The target is an insertion element IS402-like domain-containing protein from Collimonas: MSQIQEYKLKLRDDQWLQLESHLIGKPSDPGVCARNNRLFIEAILWVVSNHALWQSIPPQLGKWNATYVRFRRWTESNFWRFLAQSRIQDPELLRMLEKIADYADLYTQRKEQRLRRSMHKKLYRGEIVPSEGV

The starting binder is a 65-residue minibinder: QSPLLAAILSMDTEELMDLLADYALAIEADDGGDDDDDETNEIFERYFRLWKFFRRQYLAALAAQ

Backbone model:
Amino acid sequence: MSQIQEYKLKLRDDQWLQLESHLIGKPSDPGVCARNNRLFIEAILWVVSNHALWQSIPPQLGKWNATYVRFRRWTESNFWRFLAQSRIQDPELLRMLEKIADYADLYTQRKEQRLRRSMHKKLYRGEIVPSEGV
Amino acid sequence: QSPLLAAILSMDTEELMDLLADYALAIEADDGGDDDDDETNEIFERYFRLWKFFRRQYLAALAAQ
């Protein structure tokens, strides 16, 4: 009885090739080689599609903390929304990119809310004064 | 019990991950290093594992009150 288990990629090779063509124009990502972008996208799809914890990313897809840091960088440049609005023709691939973009938008919203609460607490405690034009 | 420790252990996972990611990027910028290197990854993972361990005990202690 065979117990060979491998992680199955969500992207077909043809879907990846289509997506890869849209990544060529992205501004350089510091310290990241373009050839591991496929595993990076697969790791994001794992988290988004499974509603999973970042720590649960299969190790075959890379280090979860490095994936998270890179996800944040791409999110800050709004690149996920750019991909989701591209001329990609494959409807399944486009649906996957939409899910990533929606996830990234929600992440940004939560991060902004945390920042606003932190600044509000400092203002309340007098650590940051209001502008004089009140 | 320390108010600072309680605040850290009360963070949600995403808040802590963002704190650690910001710290990792600051180290990389100072040394000109890559945010994907093994040393940065080990520091991130080590602090995250320690936080999870102590947070679980902290929450269990609160629930026992």

The site on the target is mostly helical. It combines an aromatic patch (W54, W64, Y68) with a run of positive side chains (R70, R72, R73, R110, K111, R114), and N65 and Y107 offer hydrogen bonds. The binder meets it with its second and third helices and the acidic loop between them. Every structure and binding outcome here is computed, not measured. Swaps are always in the binder, and each variant is compared with the working design, the best one so far.

The first variant swaps D to S at position 22, E to S at 45, Y to R at 47 and L to M at 50. The model suggests looser binding and finds no reliable pose. D22 forms a salt bridge with target R72, which neutral serine cannot replace, while the other positions have little or no contact.

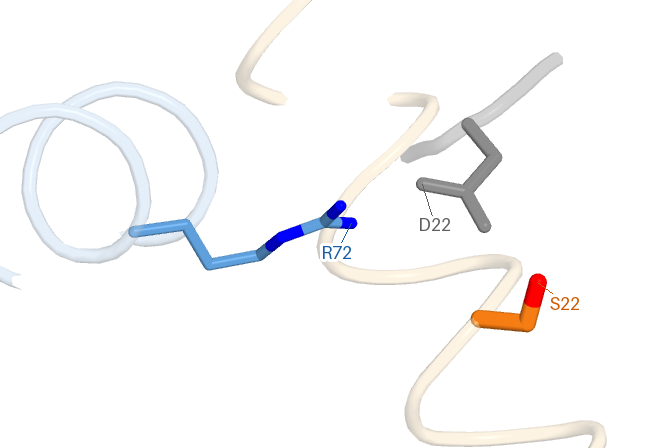
D to S at 22 near target R72, overlaid on the earlier pose, with the old side chain gray, the new one orange and target residues blue. Only one of the repeated predictions is pictured each time, with dashes for its possible hydrogen bonds; the description keeps to bonds found in a majority of the models.

With E to D at 15, M to E at 17, A to Y at 21 and F to Y at 48, one would expect weaker binding. Placement becomes uncertain. M17 rests against the target's aromatic patch, probably a poor home for a charge, and tyrosine may crowd the spot where A21 meets target Y68 and R72.

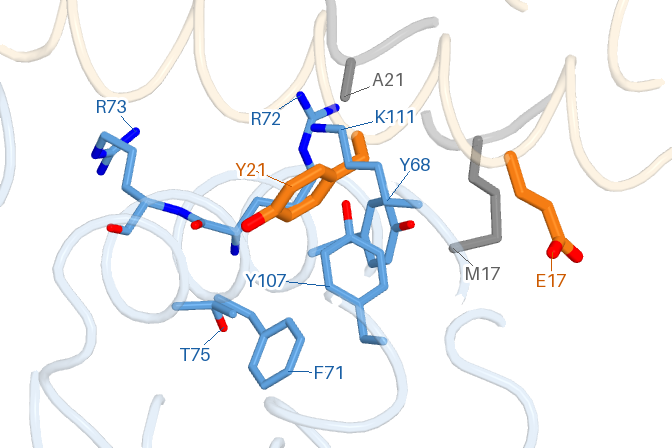
M to E at 17 and A to Y at 21, overlaid on the earlier pose near target Y68, R72 and Y107.

A binder bearing E to N at 14, D to N at 22, L to Q at 25 and E to A at 45 is predicted to stick less well, and its pose is unresolved. Asparagine lacks the charge that pairs E14 with target R110 and R114, and D22 with target R72.

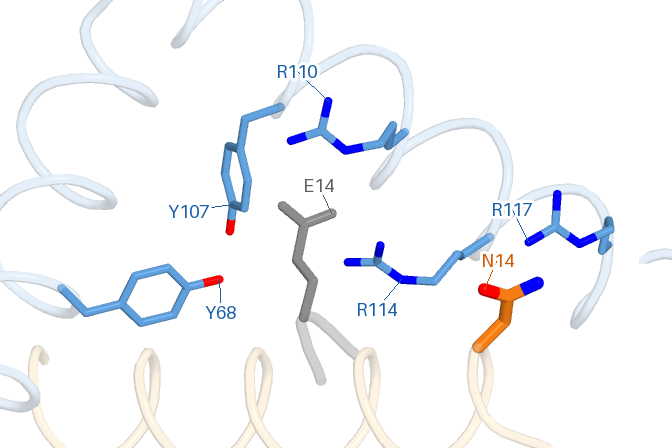
E to N at 14, overlaid on the earlier pose near target Y107, R110 and R114.

Swapping E to Y at 14, A to Y at 21 and F to I at 44 hinders predicted binding. No convincing complex emerges. E14's charge goes again, as does the ring that F44 lays against target W64 and N65.

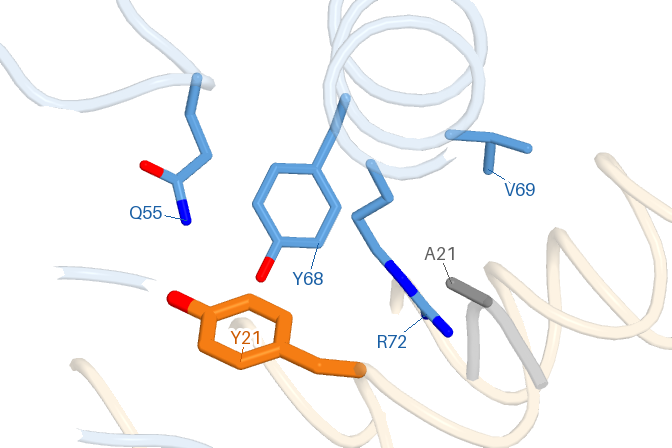
A to Y at 21, overlaid on the earlier pose near target Y68 and R72.

The computed verdict on D to E at both 18 and 36 is reduced binding, without a dependable pose. D18 hydrogen-bonds to target Y68 and Y107 and pairs with R72 and R114, so even a slightly longer acid may upset the fit. D36 only grazes target A66.

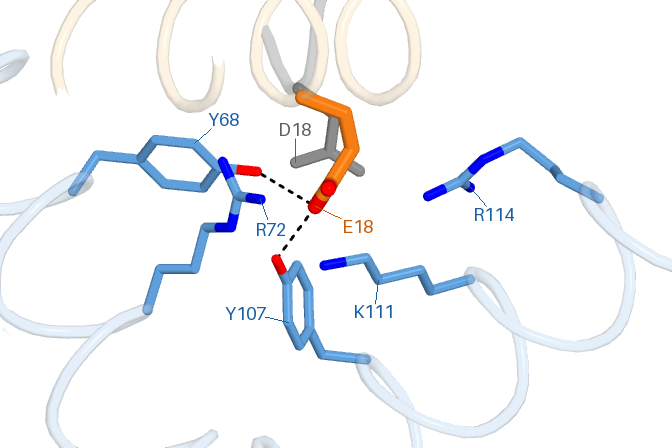
D to E at 18 beside target Y68, R72, Y107 and R114.

Now take D to E at 18 and 36 together with D to P at 35 and N to S at 41. Predicted binding improves. E36 reaches target R70 for a salt bridge, and P35 trades the old bridge to target R73 for packing on V69. S41 keeps a hydrogen bond to target N65 and adds one involving the backbone, while E18 makes fewer contacts than D18 did.

The two glutamates fared worse alone, so P35, S41 or both make the difference, perhaps by settling the loop and the start of the third helix. This becomes the working design.

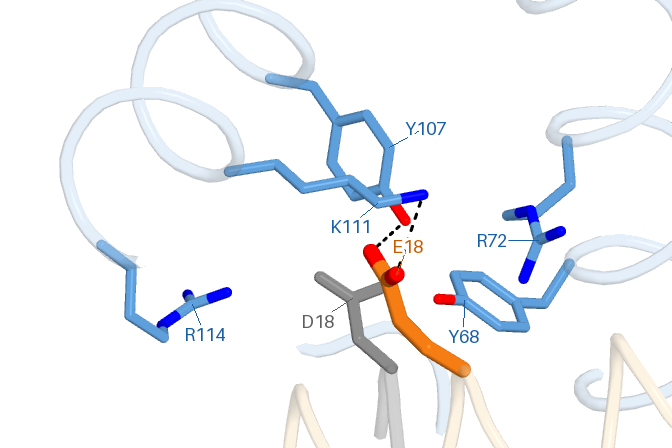
D to E at 18 among target R72, Y107 and K111.

Modeling suggests that M to A at 17, E to Q at 28, D to Q at 34 and E to S at 45 loosen binding greatly. The binder has no clear placement. Alanine is probably too short to cover target W54, W64 and Y68, and three negative charges disappear too.

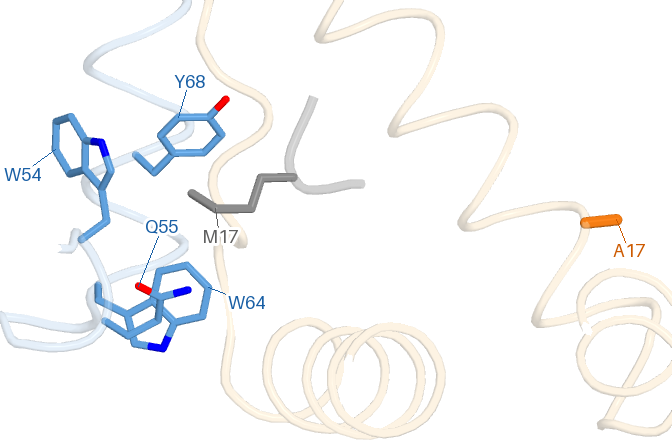
M to A at 17, overlaid on the earlier pose near target W54, W64 and Y68.

For S to N at 41 with F to Y at 44, one would expect much weaker binding, and the pose is in doubt. Restoring asparagine may disturb the hydrogen bonding to target N65, or tyrosine's hydroxyl may fit badly where F44 nestles against target W64, Y68 and V69.

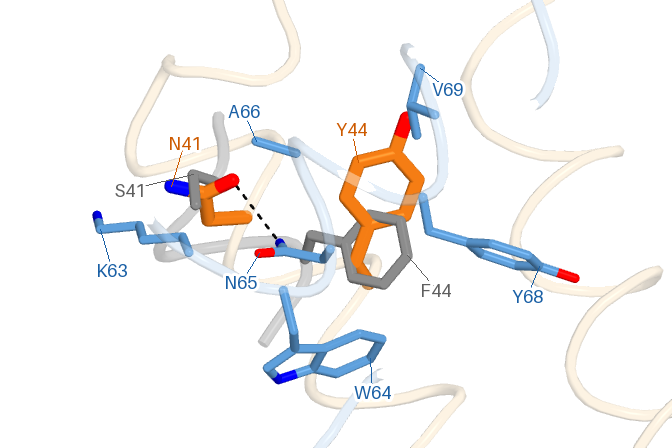
S to N at 41 and F to Y at 44 beside target W64, N65, Y68 and V69.

The variant carrying E to W at 18, E to Y at 28, G to N at 32 and F to G at 44 is predicted to stick far worse, with no trustworthy pose. Glycine removes F44's packing surface and tends to destabilize helices, while tryptophan brings bulk near target R72 and K111.

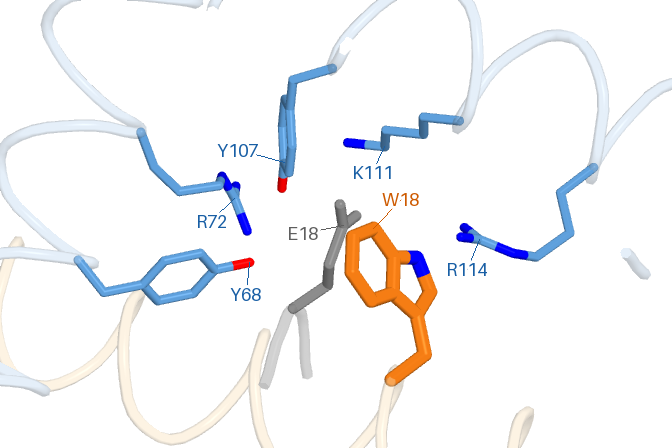
E to W at 18, overlaid on the earlier pose near target R72, Y107 and K111.

Exchanging E to D at 14 and 28 and D to E at 34 sharply hinders modeled binding. Every charge is retained, yet the pose is unsettled. Reach may matter, since E14 bridges to target R110 and R114, and E28 to R73.

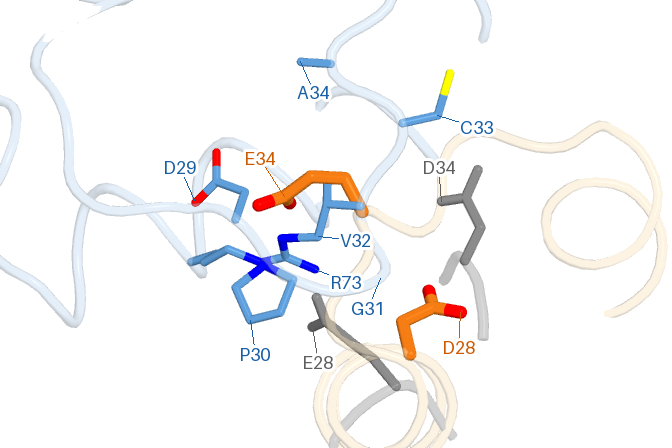
E to D at 28 and D to E at 34, overlaid on the earlier pose near target P30 and R73.

For E to A at 28 with E to D at 45, the predicted verdict is improved binding. D45 hydrogen-bonds to target W64, which E45 only brushed. A28 gives up the contacts with target P30 and R73, so these appear dispensable. Neither swap is tested alone, and both enter the working design.

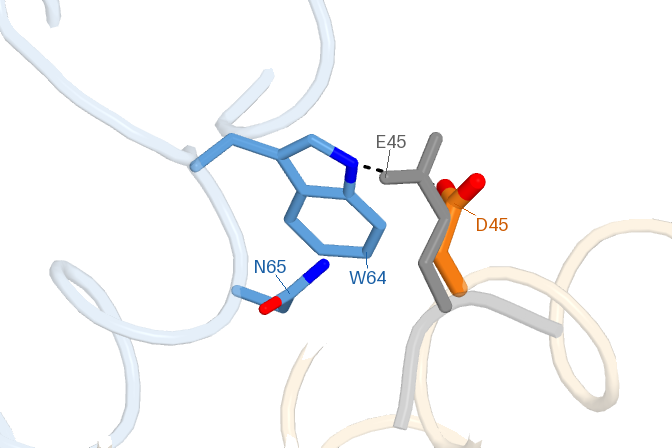
E to D at 45 beside target W64 and N65.

Predicted binding is badly impaired by M to K at 17, E to A at 18, D to S at 34 and D to E at 37. The model cannot place this variant with confidence. Lysine brings charge to the aromatic patch, and alanine cannot supply the side-chain bonds E18 now makes with target Y107 and R114.

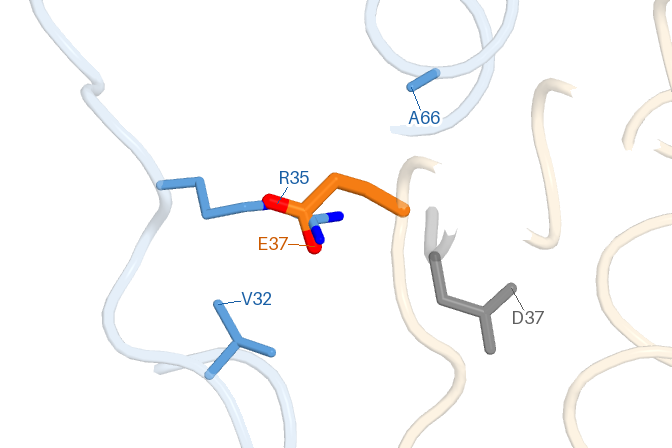
D to E at 37, overlaid on the earlier pose near target V32, R35 and A66.

The model suggests that E to K at 14, P to L at 35, E to D at 36 and D to N at 38 loosen binding considerably, leaving the pose unclear. K14 would likely repel target R110 and R114. The other swaps free the loop from proline's constraint, shorten the acid reaching target R70 and R73, and neutralize the partner of target K63.

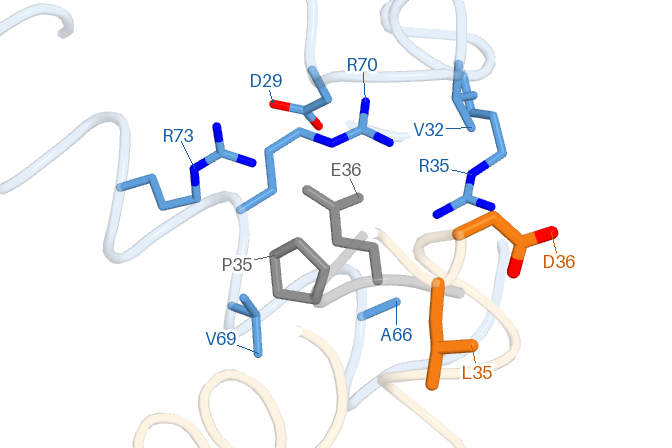
P to L at 35 and E to D at 36, overlaid on the earlier pose near target V69, R70 and R73.

With E to H at 18 and L to Y at 25, expect weaker binding. H18 keeps most of E18's contacts, but the salt bridge to target R114 becomes a hydrogen bond. Y25 still touches target V69 and loses R73. Binder D12 and E15 pick up bridges to R114, apparently without making up the difference.

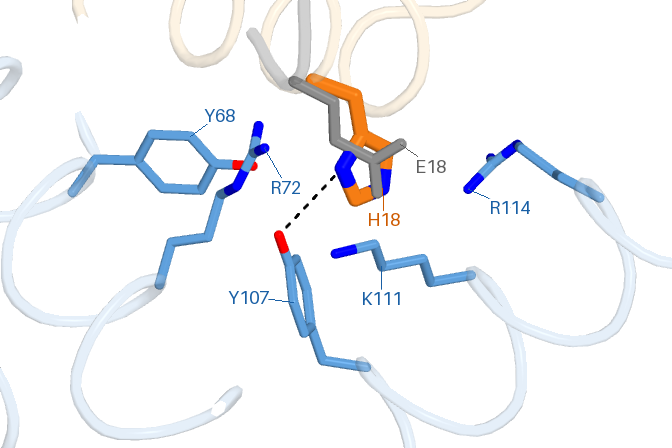
E to H at 18 beside target R72, Y107, K111 and R114.

The binder with L to V at 25, I to R at 27 and L to A at 50 is predicted to stick better. V25 lets go of target V69 and R73 and merely skims R72, and the other two make no lasting contact, so direct contacts do not explain the gain. The effect may be indirect: E18 exchanges its bridge to target R114 for bridges to R72 and K111 and a hydrogen bond to Y68, while E14 slips off target Y107. All three swaps join the working design.

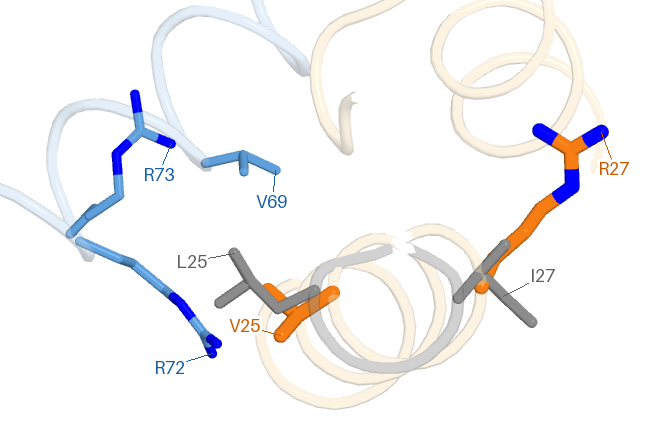
L to V at 25 and I to R at 27 near target V69, R72 and R73.

Combining E to K at 36, S to D at 41, E to L at 42 and F to M at 44 strongly hinders computed binding. No firm pose results. Charge reversal opposite target R70 and R73 is a likely cause, though the contacts with target W64 and N65 are also at stake.

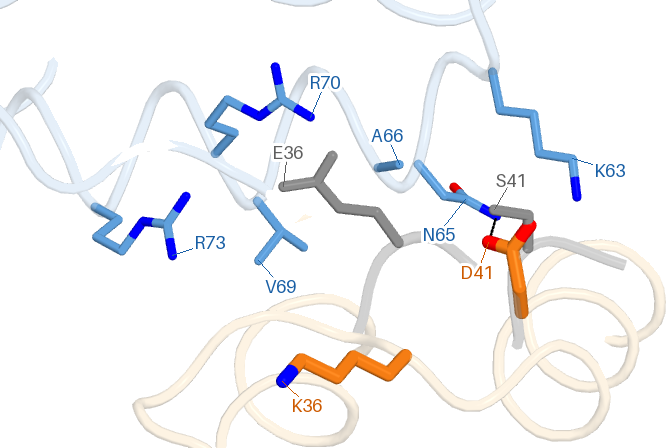
E to K at 36 and S to D at 41 near target N65, R70 and R73.

The modeled verdict on E to I at 14, A to L at 21 and F to N at 44 is greatly reduced binding, with an ambiguous pose. The variant removes an acid facing arginines, enlarges a small packed residue and makes an aromatic contact polar. Any of these could be responsible.

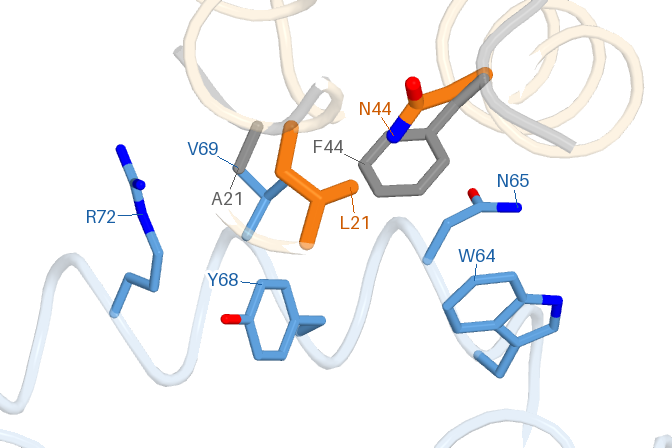
A to L at 21 and F to N at 44, overlaid on the earlier pose near target W64, Y68 and R72.

Predicted binding is impaired with M to F at 17, E to D at 18, S to L at 41 and E to D at 42. D18 keeps E18's polar partners, but F17 contacts target Q55 in place of W54. L41 packs on target N65 and A66 and retains only the backbone hydrogen bond to N65. D45 also loses its bond to target W64, and these small losses may add up.

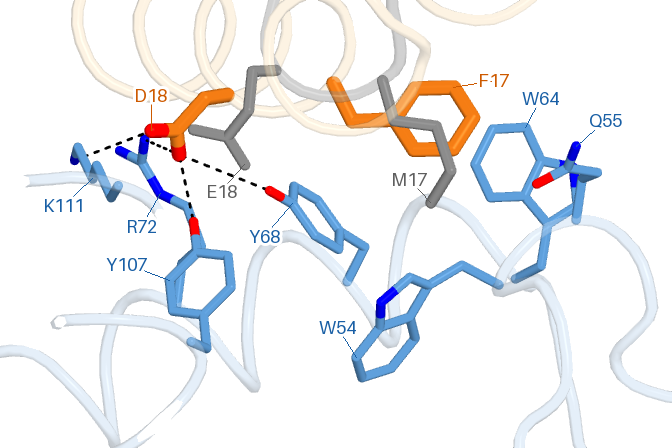
M to F at 17 and E to D at 18 beside target W54, Q55, Y68 and R72.

The best design overall is the working design that gained V25, R27 and A50, on top of E18, A28, P35, E36, S41 and D45. It is predicted to bind far better than the start, with a confidently modeled interface: QSPLLAAILSMDTEELMELLADYAVARAADDGGDPEDDETSEIFDRYFRAWKFFRRQYLAALAAQ

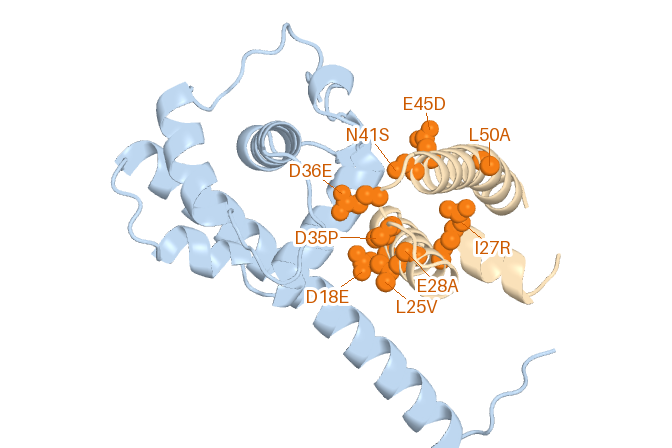
The whole final complex, with the target pale blue, the binder pale orange and side chains that differ from the start as orange spheres.

So what does this target want? The predictions favor a hydrophobic center ringed by acids, although grouped swaps leave individual preferences tentative. At the center, binder M17 covers target W54, W64 and Y68, F44 and F48 lean on W64, and small A21 fits against Y68 and R72. Around it, binder E14 pairs with target R110 and R114, E18 with R72 and K111, D22 with R72, E36 with R70 and R73, and D38 with K63. Binder P35 packs on target V69, and short polar side chains at 41 and 45 hydrogen-bond to target N65 and W64.

The predictions argue against lysine at 14 or 36, charge at 17, bulk at 21 and replacing F44. Keeping an acid's charge is not always enough, because its length and its neighbors appear to matter too.